The target is an elongation factor EFG domain-containing protein.

Target sequence: MAFKIAGSMAFKDAMKKAGGILLEPIMKVIVVVPEDYMGDVIGNINSRRGRIEGMEARSGAQEIRAFVPLSEMFGYATDLRSRTQGRGNYSMEFDHYEQCPKSIQDKVIADAK

Starting minibinder sequence: SPRRVAVVLLNLDPYQPNHEEIAEQQVEKLAERIKAEPDTEWIVLPYRVGGGGDKDEAVQRRFERLKRAAIKRLRELLAQ

All structures here, and every gain, loss or tie, are computed estimates rather than measurements.

The first variant makes the change L45Y in binder strand 2, where Leu45 rests against target Ala6 and Phe11. The calculation favors it, and Tyr45 enters the parent sequence. The tyrosine keeps target Phe11, trades Ala6 for Gly7 and reaches Val108, so its longer side chain probably helps by bridging two hydrophobic surfaces.

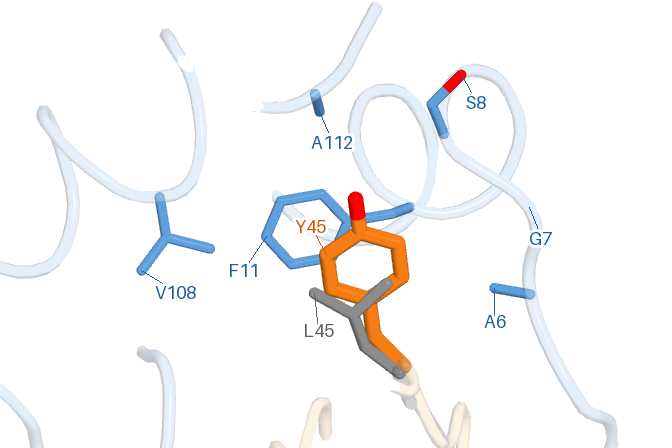
L45Y near target Ala6, Gly7, Phe11 and Val108, with the old side chain gray, the new one orange and target residues blue. Here and below, any dashes link polar atoms that lie close in one sampled model; some don't hold up in repeat predictions, and the text doesn't count them.

G51A alters a binder loop glycine that grazes target Lys107 and Asp111. The calculation is indifferent, and the parent sequence stays. Ala51 only brushes target Asp111, apparently burying little new surface.

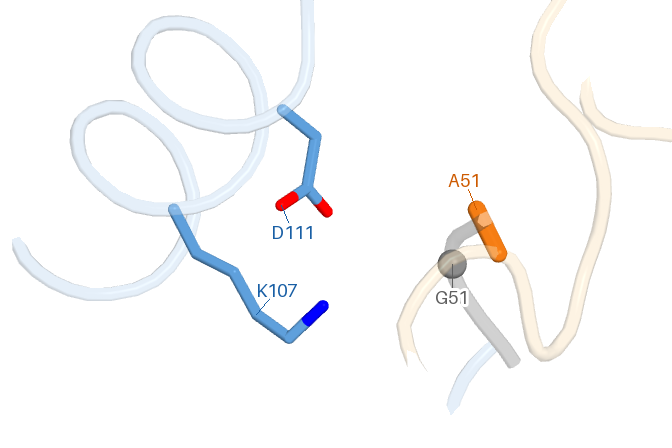
G51A beside target Lys107 and Asp111.

L30W and Y45M come together. Leu30, in binder helix 1, touches target Tyr97, while Tyr45 meets target Gly7, Phe11 and Val108. This variant is strongly disfavored and dropped. Trp30 adds a hydrogen bond to target Tyr97, and Met45 touches target Ala6 and Phe11, as leucine did. Lost reach at 45 or excess bulk at 30 could be responsible.

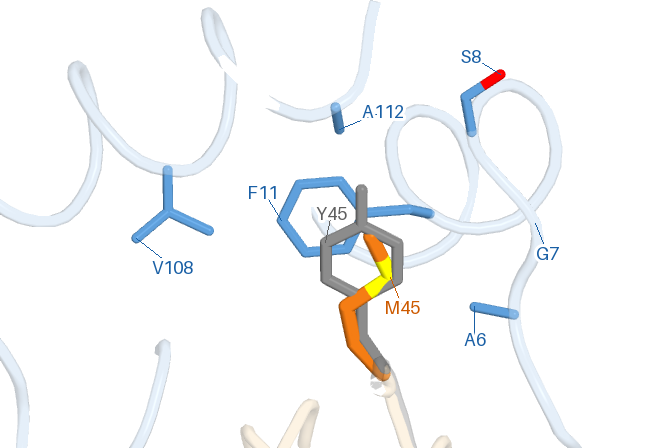
Y45M among target Ala6, Gly7, Phe11 and Val108.

I22L and R33P both fall in binder helix 1, where Ile22 contacts target Met27 and Met92, and Arg33 skims target Leu23 and Tyr97. The calculation disfavors the pair, and neither is kept. Leu22 retains only target Met92, and Pro33 has no lasting partner. Poorer packing, or a proline interrupting the helix's hydrogen bonds, may explain the loss.

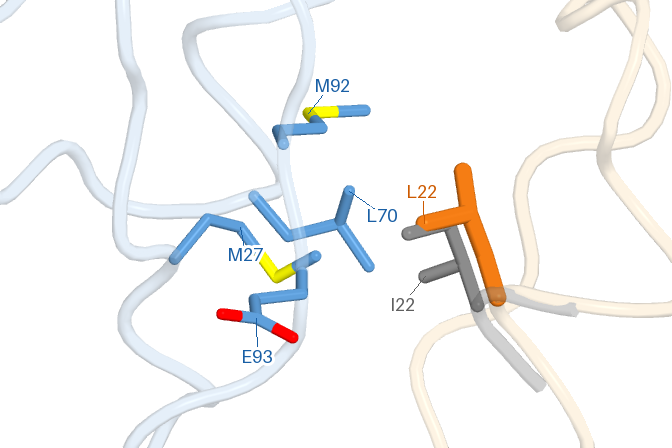
I22L with target Met27, Leu70 and Met92.

V5L, in binder strand 1, is paired with R33Y. Val5 touches target Lys17, and Arg33 lies at the fringe of target Leu23 and Tyr97. The result is a tie, leaving the parent sequence in place. Leu5 adds target Ala14 and Ala18, and Tyr33 settles against target Tyr97, but binder Tyr15 loses target Phe74. The extra contacts bring no net benefit.

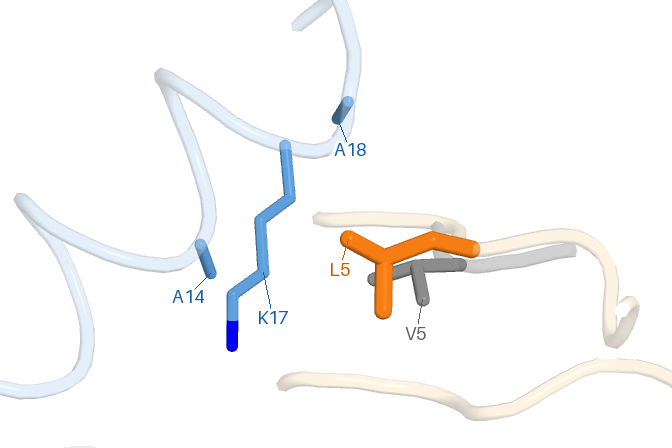
V5L beside target Ala14, Lys17 and Ala18.

Y45R and L78A replace the tyrosine lying on target Gly7, Phe11 and Val108 and a helix 2 leucine touching target Met1 and Phe3. The calculation rates this variant about level with the parent sequence, which is retained. Arg45 keeps target Phe11 and hydrogen bonds to the Ala6 backbone, while Ala78 still reaches target Phe3. The new bond may offset lost packing, suggesting that a ring is not the only option at 45.

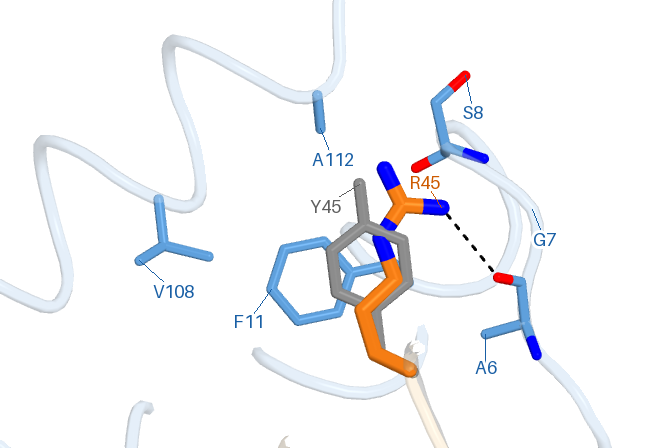
Y45R near target Ala6, Phe11 and Val108.

The next variant combines L9R and P38F. Leu9, in strand 1, sits against target Leu22 and Val108 and pairs its backbone with target Leu23; loop residue Pro38 just reaches target Met1. The calculation strongly disfavors the variant, and it is discarded. No reliable bound arrangement emerges, so new contacts cannot be assigned. A charge forced into the hydrophobic site at 9 is a plausible cause, though P38F may contribute.

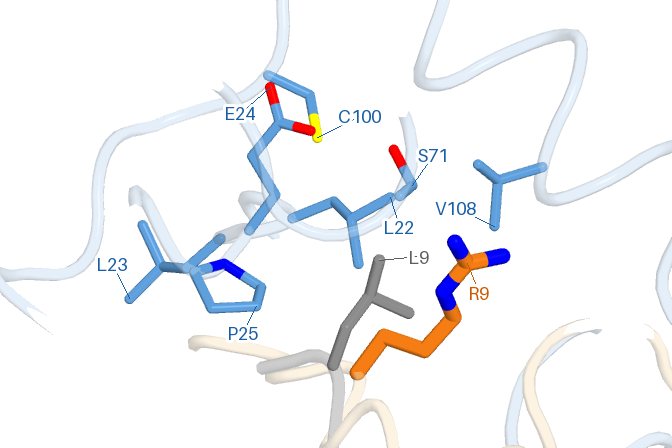
L9R with target Leu22, Leu23, Glu24 and Val108.

P2V changes a loop proline with no regular target partner, and V7L a strand 1 valine nestled among target Phe11, Ala14, Met15 and Leu22. Together they are disfavored and set aside. Leu7 keeps the backbone bond to target Leu23 but exchanges Leu22 for Ala18, and binder Ile43 loses target Lys4. The site may fit compact, strand-friendly valine better, although the two changes are not separated.

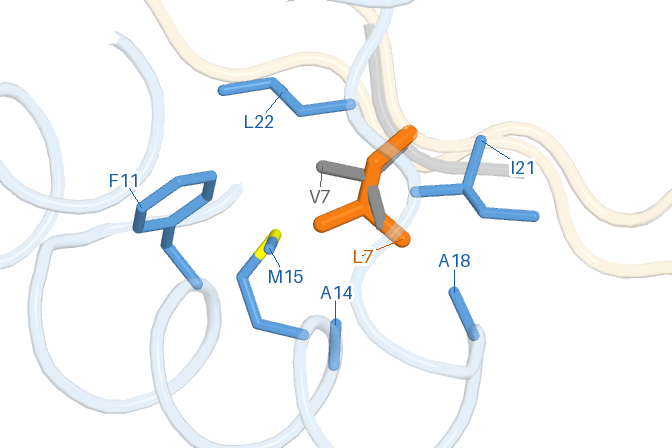
V7L among target Phe11, Ala14, Met15, Ala18 and Leu22.

V49I enlarges a binder loop residue that contacts target Ser71 and Phe74. It is neither favored nor disfavored, so Val49 stays. Isoleucine additionally reaches target Leu70, in a patch that seems to accept the extra carbon without rewarding it.

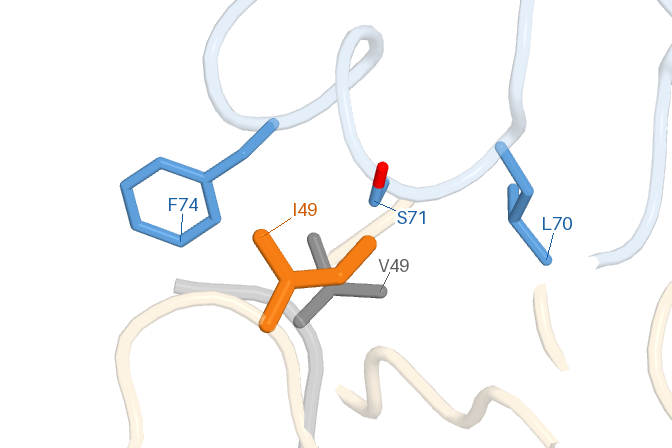
V49I beside target Leu70, Ser71 and Phe74.

V44Q is tested with L78Y. Val44, in strand 2, touches target Ile5 and makes backbone hydrogen bonds with Lys4 and Ala6; Leu78 covers target Met1 and Phe3. The calculation disfavors this variant, and the parent sequence stands. Gln44 has no persistent contact, and Tyr78 instead grazes target Asp13 and Lys17. With contacts also changing elsewhere, the binder appears to shift and lose strand pairing, which either change could provoke.

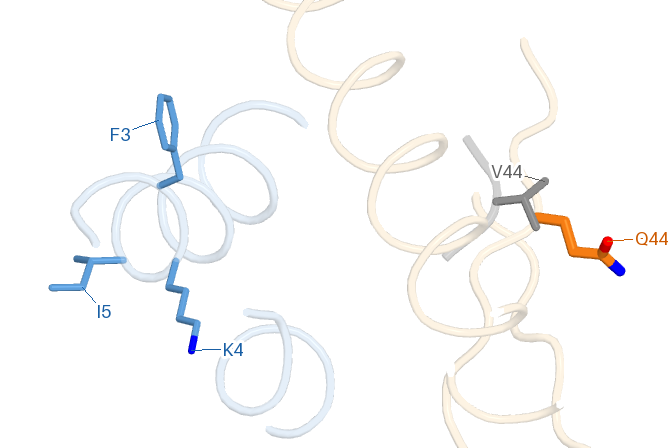
V44Q with target Phe3, Lys4 and Ile5.

N11T and G53E change a strand 1 asparagine touching target Pro25 and Leu70 and a loop glycine with no stable contact. The pair is favored by the calculation, and both join the parent sequence. Thr11 keeps the same partners, and its branched, less polar side chain may better suit a strand facing nonpolar residues. Glu53 lies near the like-charged target Asp111, which offers no obvious advantage. Neither change can be credited alone.

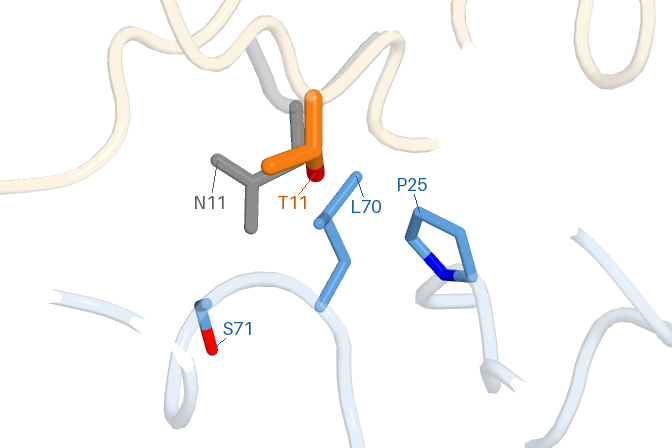
N11T near target Pro25, Leu70 and Ser71.

L30W now accompanies W42L. Leu30 contacts target Tyr97, while Trp42, in strand 2, spans target Phe3 and Leu23. This combination is disfavored and not retained. Trp30 again hydrogen bonds to target Tyr97; Leu42 preserves the backbone bonds to target Ala2 and Lys4 but no longer reaches Leu23. That gap may be costly, though both variants containing Trp30 do poorly, so it is also suspect.

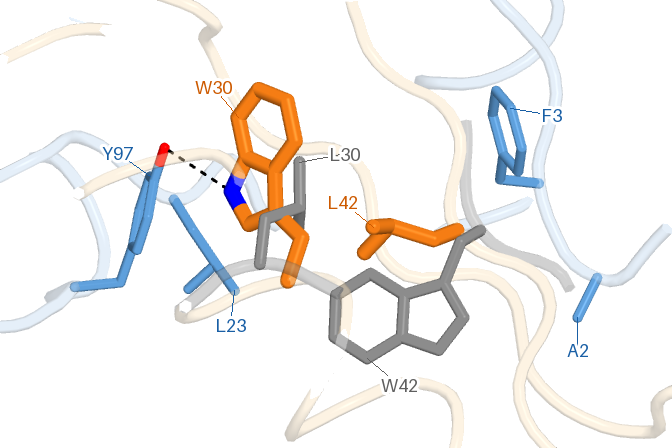
W42L and L30W with target Ala2, Phe3, Leu23 and Tyr97.

Q26K replaces a helix 1 glutamine that lies against target Pro25 and Phe94 and hydrogen bonds to Tyr97. The calculation strongly disfavors it, so Gln26 remains. Lys26 keeps the packing and adds target Leu70, but bonds to Tyr97 through its backbone. The likely cost is a positive charge in a largely nonpolar site that suits a neutral amide.

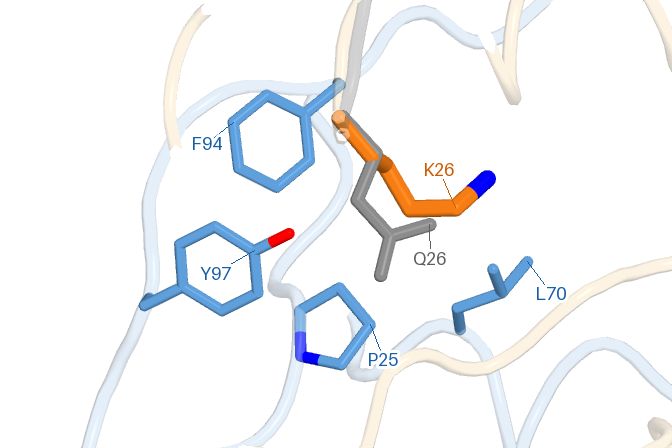
Q26K among target Pro25, Leu70, Phe94 and Tyr97.

L30K and I43R replace the leucine on target Tyr97 and a strand 2 isoleucine touching target Lys4 and Ala14. The variant is disfavored by a wide margin and dropped. Both positions keep their partners, and Lys30 adds a hydrogen bond to target Tyr97, but Arg43 brings positive charge close to target Lys4 and Lys17. Repulsion is a reasonable explanation, possibly compounded by losing a hydrophobic residue at 30.

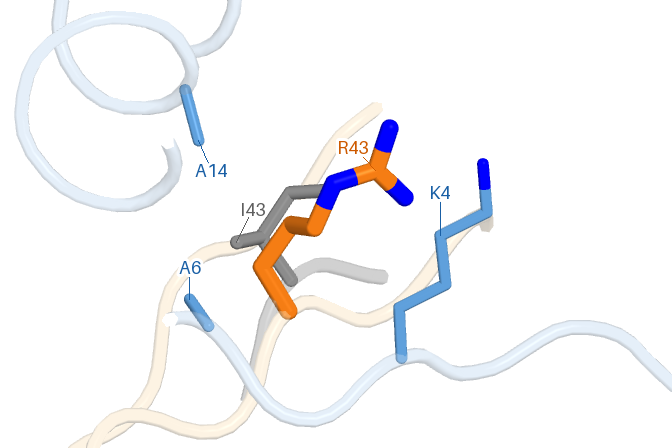
I43R beside target Lys4, Ala6 and Ala14.

E41P changes a strand 2 glutamate in marginal contact with target Ala2 and Lys4. The calculation shows no clear preference, and Glu41 is kept. Pro41 only skims target Ala2, so this position probably contributes little.

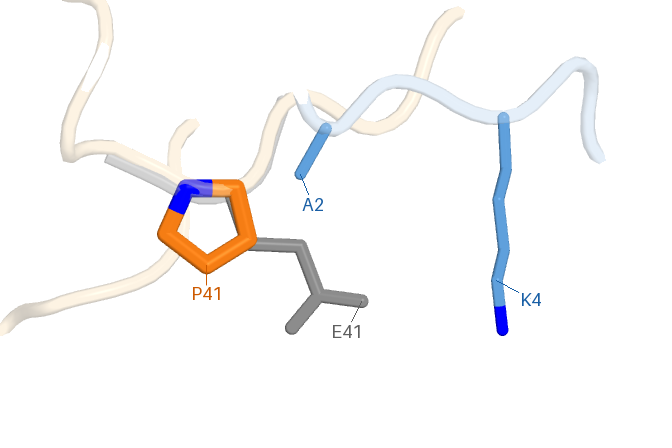
E41P near target Ala2 and Lys4.

I43T acts alone on the isoleucine resting against target Lys4 and Ala14. The outcome is neutral, and the parent sequence is unchanged. Thr43 holds both contacts, although binder Gln16 loses its hydrogen bond to target Tyr90. An uncharged side chain with similar branching seems sufficient here.

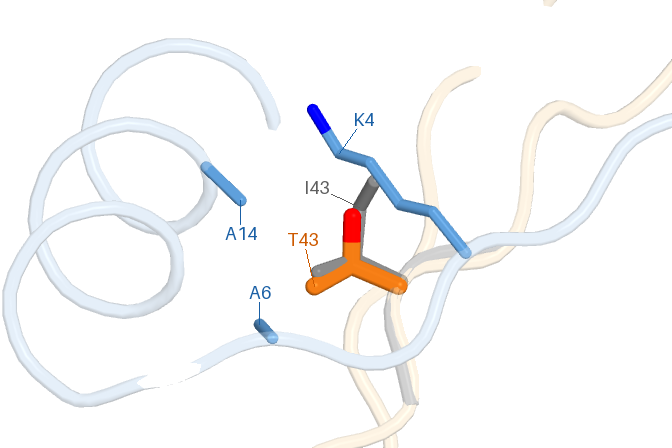
I43T with target Lys4, Ala6 and Ala14.

H19A is combined with G51A. His19, in helix 1, has no consistent target partner, and Gly51 lightly touches target Asp111. The calculation favors this variant, which becomes the parent sequence. Ala19 stays off the interface, while Ala51 now rests on target Asp111 and hydrogen bonds through its backbone to Lys107. Nearby, binder Tyr47, Val49 and Glu53 gain target Lys107, Leu70 and Phe74, respectively. Since G51A alone was neutral earlier, the benefit may depend on helix-friendly Ala19 or on the intervening N11T and G53E.

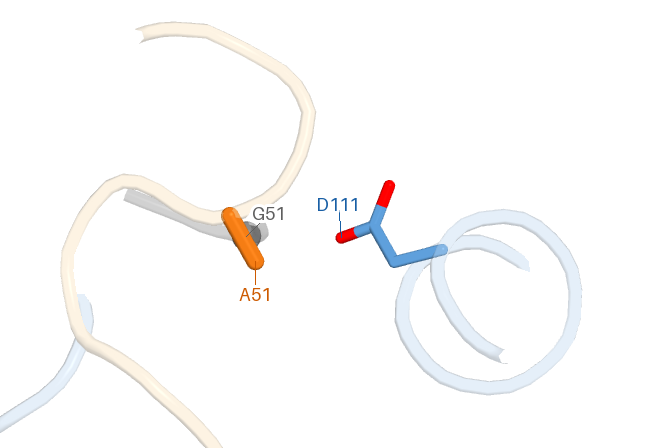
G51A beside target Asp111.

L9P and I22A come next. Leu9 contacts target Leu22, Glu24 and Val108 and pairs with the Leu23 backbone; Ile22 touches target Met27 and Met92. The pair is strongly disfavored and not adopted. Pro9, lacking an amide hydrogen, loses the backbone bond and touches only target Leu22 and Leu23, while Ala22 loses both partners. Damage at either site could account for the result.

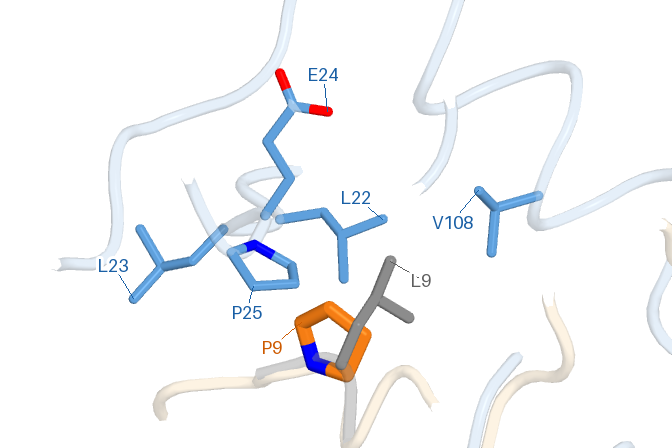
L9P with target Leu22, Leu23, Glu24 and Val108.

The best design overall carries N11T, H19A, L45Y, G51A and G53E. The calculation strongly favors it over the start, and its interface is predicted with confidence.

Final sequence: SPRRVAVVLLTLDPYQPNAEEIAEQQVEKLAERIKAEPDTEWIVYPYRVGAGEDKDEAVQRRFERLKRAAIKRLRELLAQ

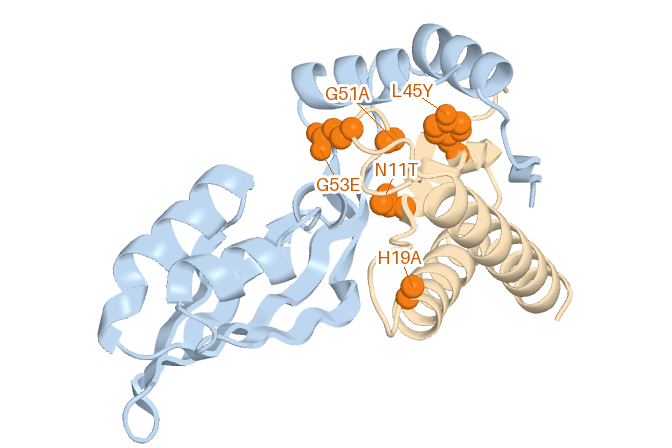
The final complex, with the target pale blue, the binder pale orange and side chains that differ from the start as orange spheres.

The predictions favor a binder that pairs backbones with two target strands: binder Val7 and Leu9 with target Leu23, and binder Trp42 and Val44 with target Ala2, Lys4 and Ala6. The preferred side chains there are hydrophobic, compact at 7 and 44 and larger at 9 and 42, although that evidence comes from paired changes. At binder position 45, tyrosine reaching from target Phe11 to Val108 improves on leucine, and arginine is tolerated alongside L78A.

In binder helix 1, the favored set is Ile22 against the target's Met27 and Met92, with neutral Gln26 and Leu30 against target Tyr97. Binder Thr11 with Glu53, and Ala19 with Ala51, are favored as pairs, while positions 5, 41, 43 and 49 allow some variation. The predictions argue most directly against lysine at 26. From paired changes, they also caution against positive charge at 9, 30 or 43, tryptophan at 30, and proline at 9 or within helix 1.